The target is a DUF1801 domain-containing protein from Vagococcus.

Target sequence: MDNTKVTLDQNFNNIAKNYTPEIQILDNDTRDLIYSVLPSVIEVIWEKQKTIGYGISPKKMSGHFCYIAFNKEHVTLGFNYGSELEDSTNLLEGVGKLMRHVKIKNQDILSSKPLRELLIYASSYRVTK

Starting minibinder sequence: MSEDVDFFANAEPAKTPEEAKAALERAKKLYKNADDDTRFEIINGLARILGEYPSDIEALLQQ

Here is the predicted structure of the unmutated complex.
Amino acid sequence: MDNTKVTLDQNFNNIAKNYTPEIQILDNDTRDLIYSVLPSVIEVIWEKQKTIGYGISPKKMSGHFCYIAFNKEHVTLGFNYGSELEDSTNLLEGVGKLMRHVKIKNQDILSSKPLRELLIYASSYRVTK
Amino acid sequence: MSEDVDFFANAEPAKTPEEAKAALERAKKLYKNADDDTRFEIINGLARILGEYPSDIEALLQQ
Repeated sequence: MDNTKVTLDQNFNNIAKNYTPEIQILDNDTRDLIYSVLPSVIEVIWEKQKTIGYGISPKKMSGHFCYIAFNKEHVTLGFNYGSELEDSTNLLEGVGKLMRHVKIKNQDILSSKPLRELLIYASSYRVTK
Repeated sequence: MSEDVDFFANAEPAKTPEEAKAALERAKKLYKNADDDTRFEIINGLARILGEYPSDIEALLQQ
């Protein structure tokens, strides 16, 4: 429904507007990349936490495959089950049992084939209803 | 459990070291027997409270 999309855009912008123009562009482009990989993705925005979850569930975080965490110096693109993803180009950082992240510092990584393939794989991997 | 989940779901940065320590101890106790959904909530909330990456918080809670 168009009203739902407008609300999501408003809530996204409520977080993004607090960052520099350069970071806002990266945030928007990261969001666009995620939607391009899975147009039907469910987006859940936690404004106070400045975090956005993506997956197949509006409520259960176990049904999310990635998230955006807003940062002053980059965009943090997190992967909830990142340790279980194949990452031959070593994009993933972090030392958790499951969770990993990628720091999006510029447009080059967002247009890269390895990152898009990682998102495609994550979007279908271990995400339950 | 819902009061604890709400605490982490609404988490804001700690204002004092004492608040950070209390949040960490609370998270450790809840995390031990939590399901995946609750664990992700605790991780993300505590990451916010401490100003750390969720992946690093996950490692901290696994110890």

All structures and binding outcomes described here are computed predictions, not measurements.

Round 1 tries E58L, and predicted binding comes out far weaker than for the starting design. In binder helix 4, E58 lies against the target's G96–M99 loop and hydrogen-bonds to the backbone of K97, L98 and M99. The leucine variant cannot be placed reliably on the target, probably because a hydrocarbon side chain cannot accept those bonds. The starting design remains the current lead.

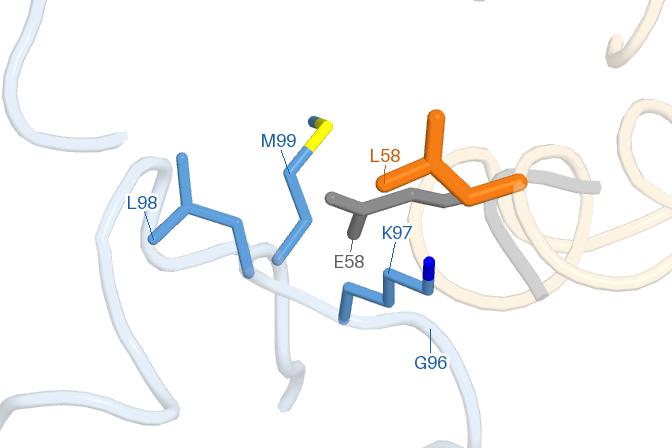
E58L beside target G96, K97, L98 and M99, with the old side chain gray, the new one orange and target residues blue. In every panel, a dashed line is a polar contact in that particular model; the text counts only contacts that most of the models share.

In round 2, Q62N makes the binder stick more tightly in the prediction. The shorter amide in helix 4 nearly loses touch with target K97, while in helix 1, F8 gains a backbone hydrogen bond to target Q49 and N10 settles against target K48. The benefit may come from these distant adjustments. Q62N is carried forward.

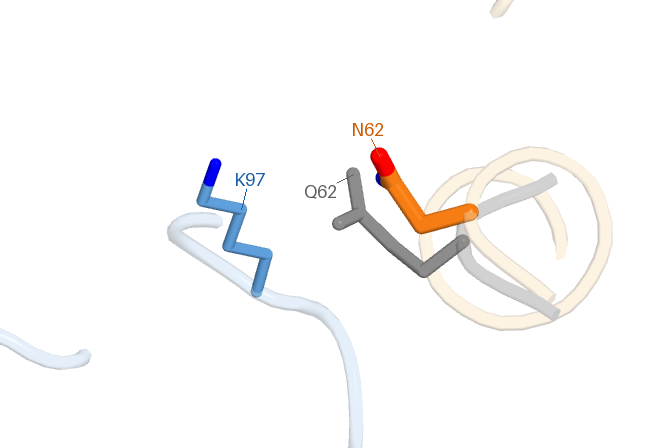
Q62N beside target K97.

Round 3 introduces A9I/D37F/F40Y/D56S into the current lead and produces a large loss in predicted binding. In helix 3, D37 normally hydrogen-bonds to target S62, and F40 rests on target M61, S62, Y81 and M99. The variant has no dependable binding position and is dropped. Larger rings may crowd this patch, but the blame cannot be divided among four replacements.

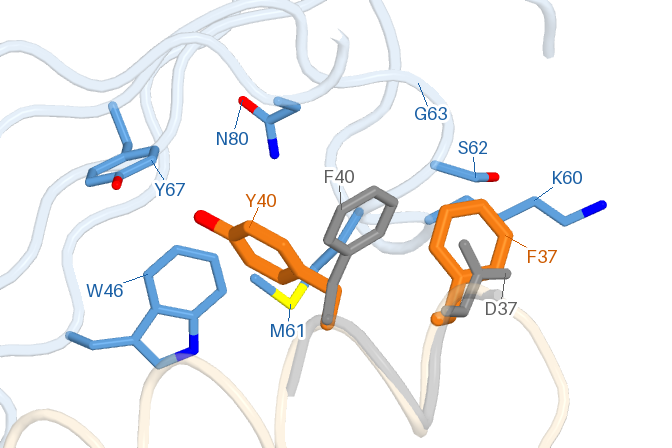
F40Y and D37F, laid onto the earlier design's pose, near target W46, M61, S62 and Y67.

Introducing N10G in round 4 is expected to lower binding. Without a side chain, this helix 1 position hardly reaches target K48. Binder F40 also changes partners, and binder P54 leaves target M99. Lost packing and glycine's flexibility could both contribute, and N10 stays.

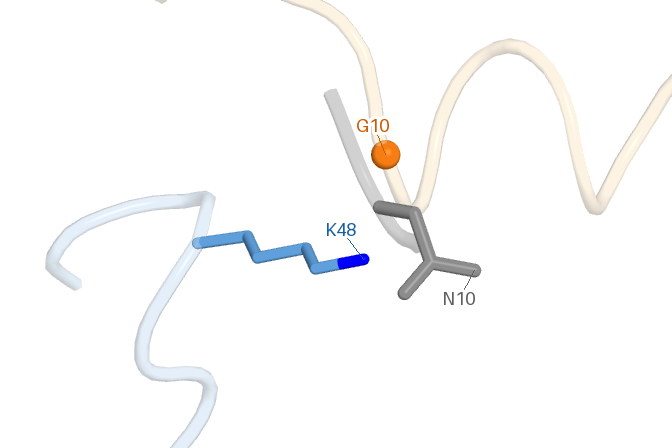
N10G beside target K48.

In round 5's N44H/E58D variant, the modelled interaction is strengthened. Where N44 in helix 3 only grazes the target, the histidine ring fits against target M61, Y67 and M99. Binder D58 keeps the backbone hydrogen bonds to target K97–M99 despite its shorter reach. Better filling of space at position 44 is a plausible cause, though this round does not separate the two. Both are kept.

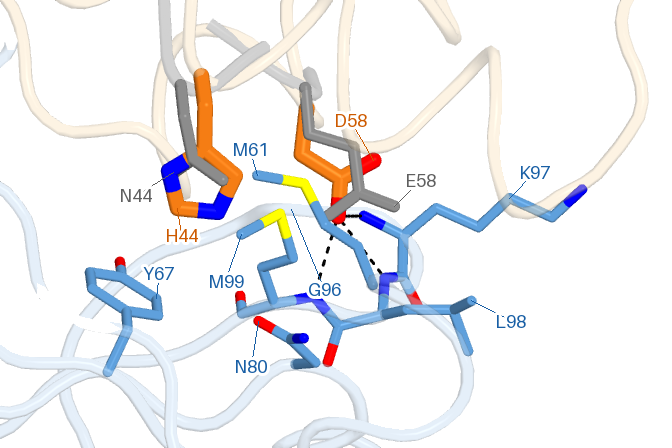
E58D and N44H with target M61, Y67, N80 and G96–M99.

With D37A in round 6, predicted binding is about equal to the current lead's. Alanine gives up a salt bridge to target K60 and hydrogen bonds to S62, touching M61 instead. Neighbouring binder D36 gains a hydrogen bond to target Y81 and a salt bridge to R126, which may compensate. The lead keeps D37.

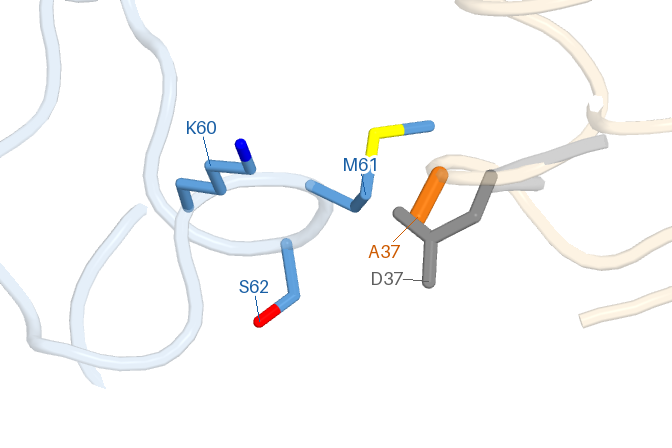
D37A beside target K60, M61 and S62.

Round 7's A9N/D58E is predicted to make the binder hold more tightly. In helix 1, N9 makes a backbone hydrogen bond to target Q49, which alanine only brushes. Glutamate at binder position 58 keeps the loop hydrogen bonds and restores packing against target L98. Either change could supply the gain, and both enter the current lead.

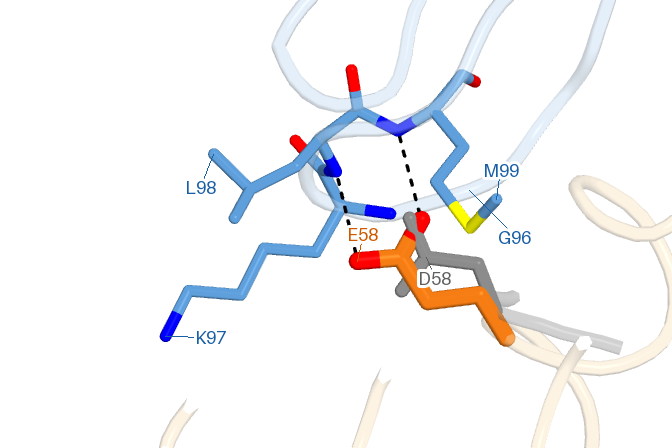
D58E beside target G96–M99.

Applied in round 8, F8Q/D37G/G45A/E58M produces a large computed loss in binding, and no convincing complex forms. Methionine cannot reproduce the carboxylate's hydrogen bonds to target K97–M99, which echoes round 1. The other replacements, at positions facing target Q49, K60 and S62, may add to the damage. None is retained.

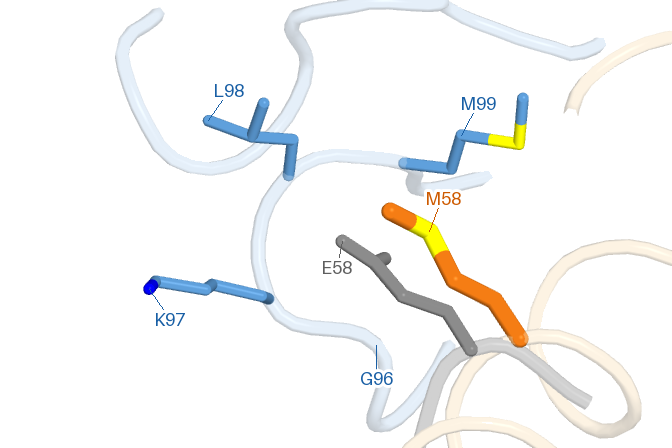
E58M beside target G96–M99.

Introducing D56Y/E58R in round 9 sharply lowers predicted binding, again leaving the binder's placement uncertain. Binder D56 only skims target V95, whereas E58 is closely engaged with the adjoining loop. Arginine probably suits that loop poorly, since it brings a positive charge and hydrogen-bond donors where backbone NH groups need an acceptor. The tyrosine's share is unknown, and the pair is discarded.

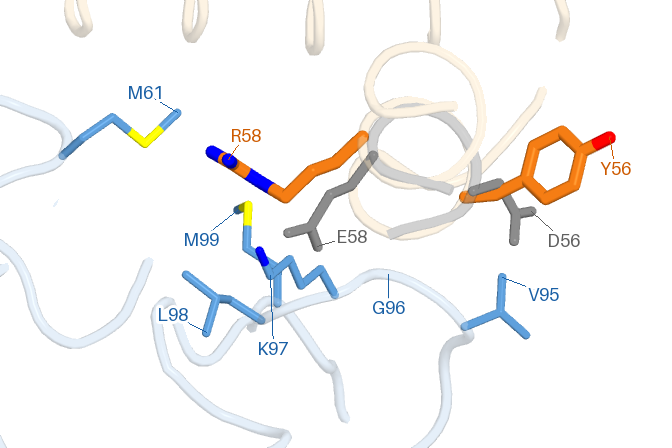
E58R and D56Y near target M61 and V95–M99.

In the E41F/S55D variant of round 10, the predicted interaction is weakened. F41 in helix 3 adds contact with target W46. D55 in helix 4 trades contacts with target G94 and G96 for R100 and a hydrogen bond to H101. Meanwhile, binder N9 loses its bond to target Q49, and binder H44 leaves target M99. The new contacts apparently fail to cover the losses, so the lead is unchanged.

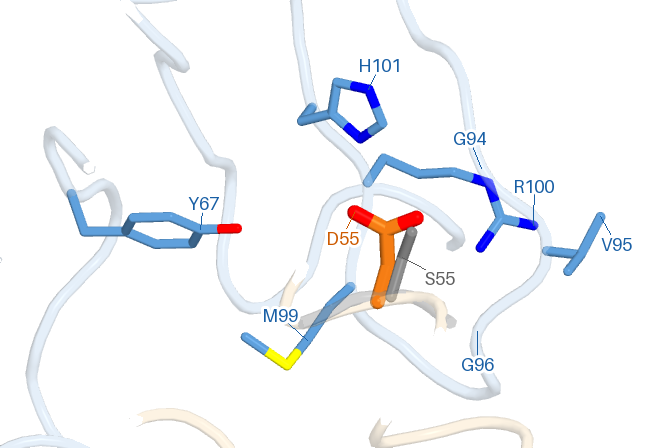
S55D among target G94, G96, M99, R100 and H101.

With Y53I/D56S in round 11, computed binding comes out far weaker. From a binder loop, Y53 hydrogen-bonds to target H74 and lies across T76, H101 and K103, of which isoleucine retains only H101. Binder position 56 stays at the fringe of target V95. Losing the ring is the more visible change, but that does not make it the cause. Neither replacement is adopted.

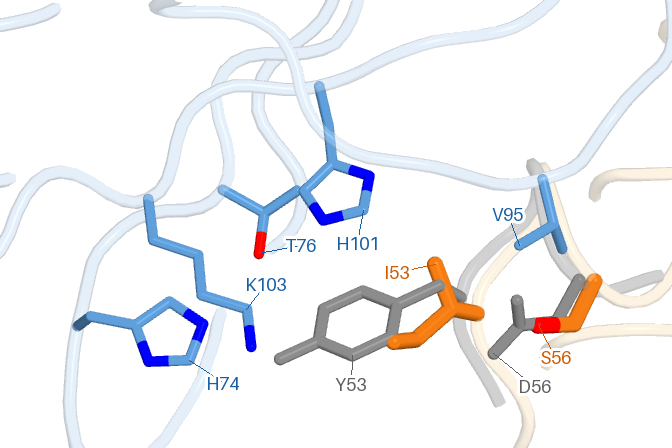
Y53I and D56S with target H74, T76, V95, H101 and K103.

In round 12, H44N makes the binder stick much less tightly in the model. Histidine sits against target M61, Y67 and M99 and hydrogen-bonds to N80, while asparagine scarcely reaches Q49 and T51. Binder D37 and F40 lose some packing too. This single reversal indicates that the ring matters in the current lead, which keeps H44.

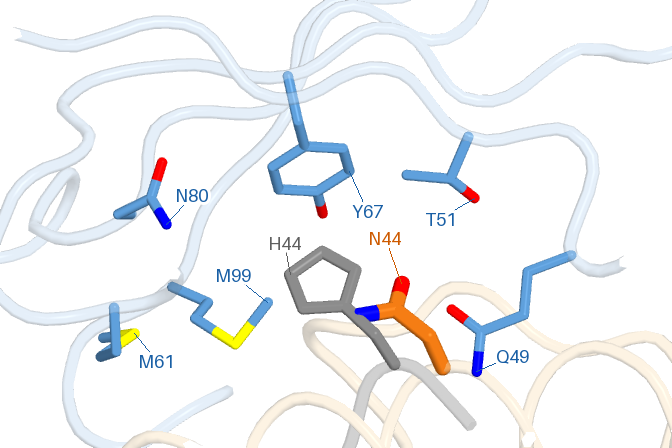
H44N among target Q49, T51, M61, Y67, N80 and M99.

Round 13 brings H44N/R48Y/S55D/E58D into the current lead and produces a gain in predicted binding. Binder N44 now packs against target Q49 and T51 and hydrogen-bonds to T51. Further along helix 3, Y48 rests on target K48 and Q49, giving up arginine's hydrogen bond but removing a positive charge near target K50. Binder D55 hydrogen-bonds to target H101, and D58 still holds the target's K97–M99 backbone.

Relief of charge repulsion may help, although no replacement is isolated. H44N and S55D have both appeared in weaker variants, so their value seems to depend on the surrounding residues. All four are carried forward.

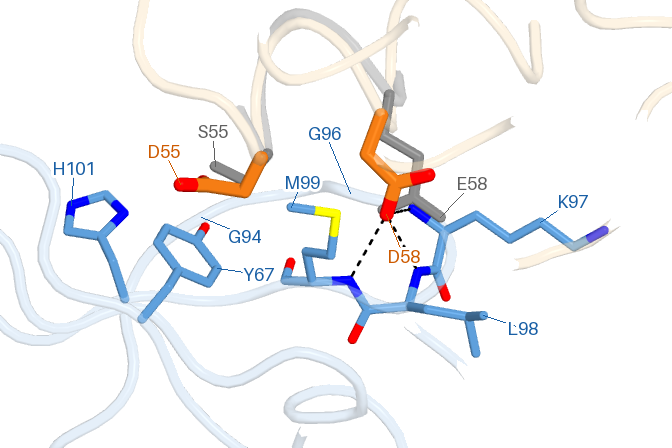
S55D and E58D with target Y67, G96–M99 and H101.

Introducing N9H/D36Y in round 14 is expected to lower binding greatly. Binder H9 keeps the backbone hydrogen bond to target Q49. In helix 3, Y36 stays on target M61 and adds packing and a hydrogen bond with R126. These contacts do not explain the loss, and the pair is set aside.

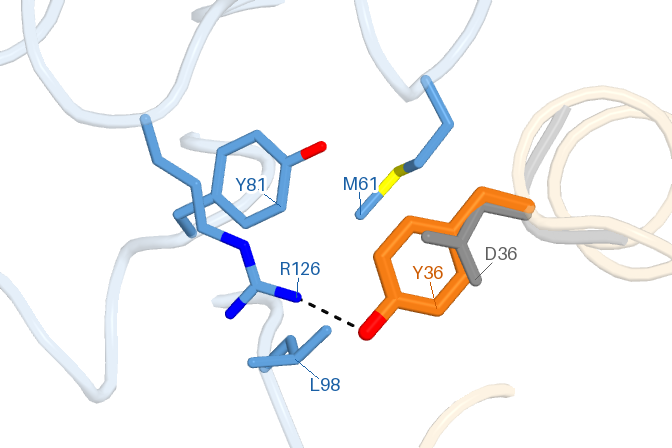
D36Y near target M61, Y81, L98 and R126.

In round 15's N9R variant, the modelled interaction is weakened. The backbone hydrogen bond to target Q49 survives, but arginine puts a positive charge close to target K60. Repulsion is the likely cost, and a new contact between binder E41 and target W46 does not offset it. N9 stays.

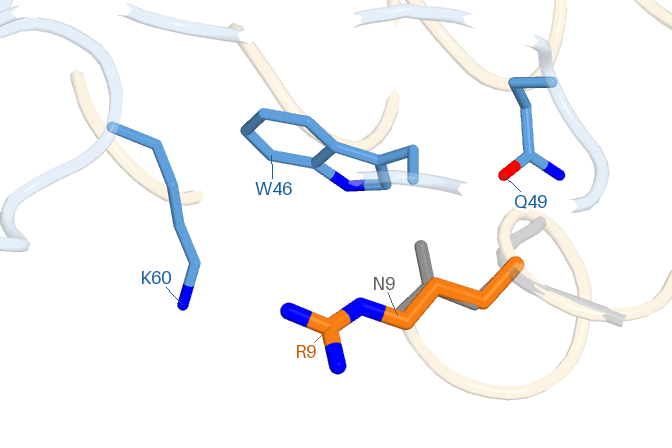
N9R near target W46, Q49 and K60.

With D37F in round 16, predicted binding is far weaker than for the current lead. Phenylalanine lies against target W46, K60 and M61 but forfeits hydrogen bonds to M61 and S62, and binder F40 and E41 stop packing against target K60. Because alanine is tolerated here in an earlier lead, disruptive bulk is a better explanation than lost hydrogen bonds alone. D37 is retained.

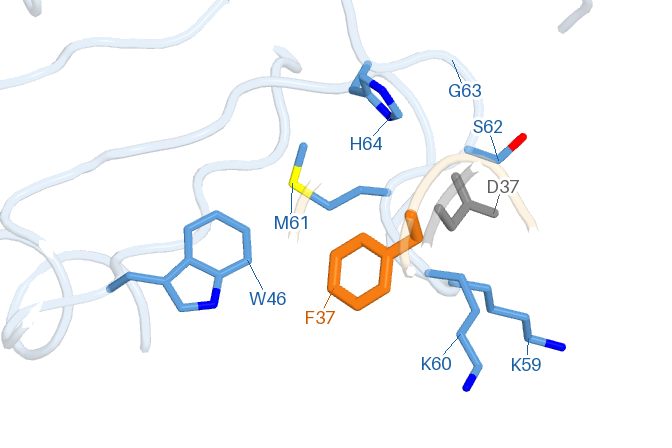
D37F beside target W46 and K59–H64.

Round 17's Y48K/D55S loosens the binder's predicted grip considerably. The new lysine touches target Q49 but loses tyrosine's contact with target K48, and it returns positive charge to a lysine-rich region. Binder S55 still hydrogen-bonds to target H101 and regains a backbone bond to G96, while binder N10, F40 and N44 shed contacts. The charge is a reasonable suspect, though untested alone. The lead is unchanged.

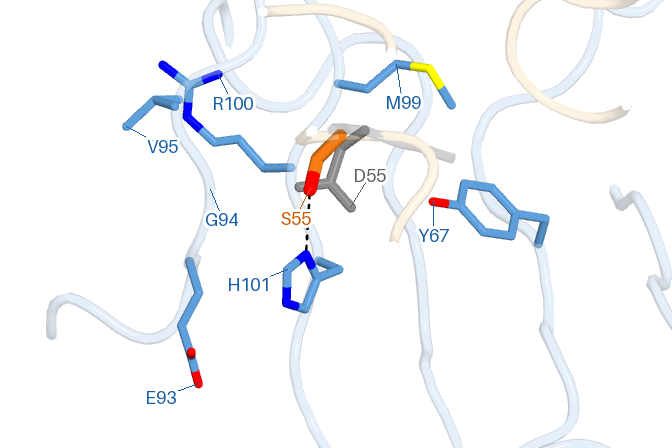
D55S among target G94, V95, M99, R100 and H101.

Placed in the current lead in round 18, Y53L produces essentially no net change in computed binding. Leucine loses the hydrogen bond to target H74 and the contact with K103, and only grazes T76 and H101. Tyrosine's contacts therefore look dispensable here. The loss in round 11 may instead reflect isoleucine's branching near the backbone, D56S or the different lead. Y53 stays.

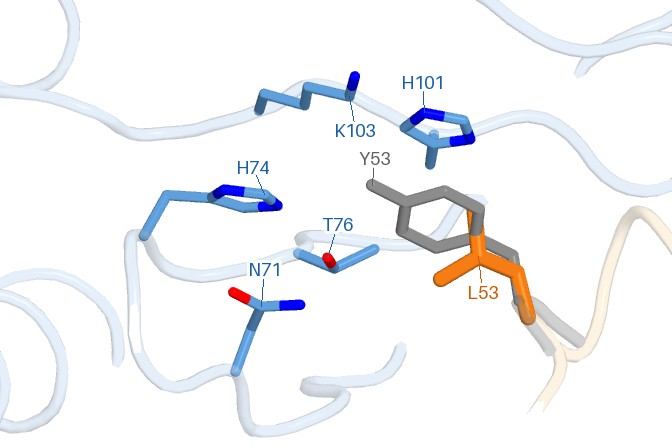
Y53L near target H74, T76, H101 and K103.

In the N9T variant of round 19, the predicted interaction is preserved. Threonine maintains the hydrogen bond to target Q49, as suits a bond made through the binder's backbone, and adds no charge near target K60. Binder E41 loses its packing against K60 at no evident cost. The lead keeps N9.

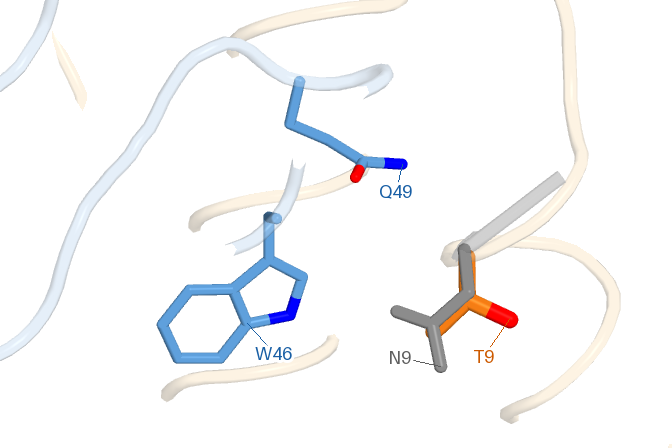
N9T beside target W46 and Q49.

The best design overall comes from round 13 and is predicted to bind far more strongly than the start. It carries A9N/R48Y/S55D/E58D/Q62N, with position 44 back at its original asparagine.

Final sequence: MSEDVDFFNNAEPAKTPEEAKAALERAKKLYKNADDDTRFEIINGLAYILGEYPDDIDALLNQ

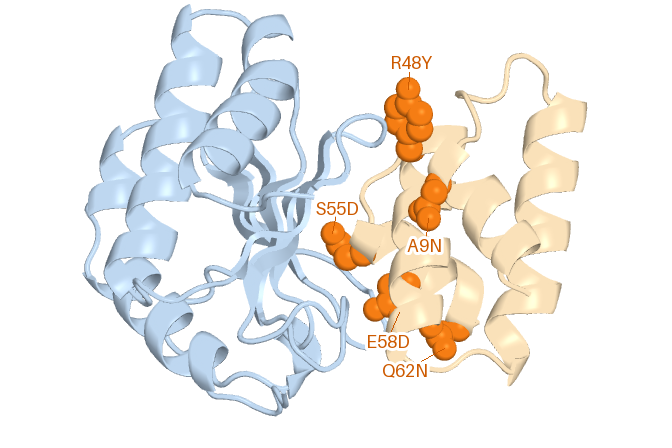
The final complex, with the target pale blue, the binder pale orange and side chains that differ from the start as orange spheres.

Above all, the predictions favor aspartate or glutamate at binder position 58, hydrogen-bonded to the backbone of target K97–M99. In helix 3, every lead keeps F40 against target M61 and M99, and position 37 accepts a small residue, aspartate or alanine. Position 44 depends on context, with histidine reaching target M61 and Y67 in one setting and asparagine bonding to T51 in another. That second setting includes binder Y48 on target K48 and Q49, and binder D55 on target H101, favored as a combination.

At the binder's edges, the predictions favor asparagine at positions 10 and 62 and a small, neutral polar residue at 9, while 53 accepts tyrosine or leucine. They disfavor a nonacidic residue at 58, a bulky ring at 37, glycine at 10 and added positive charge near the target's lysines.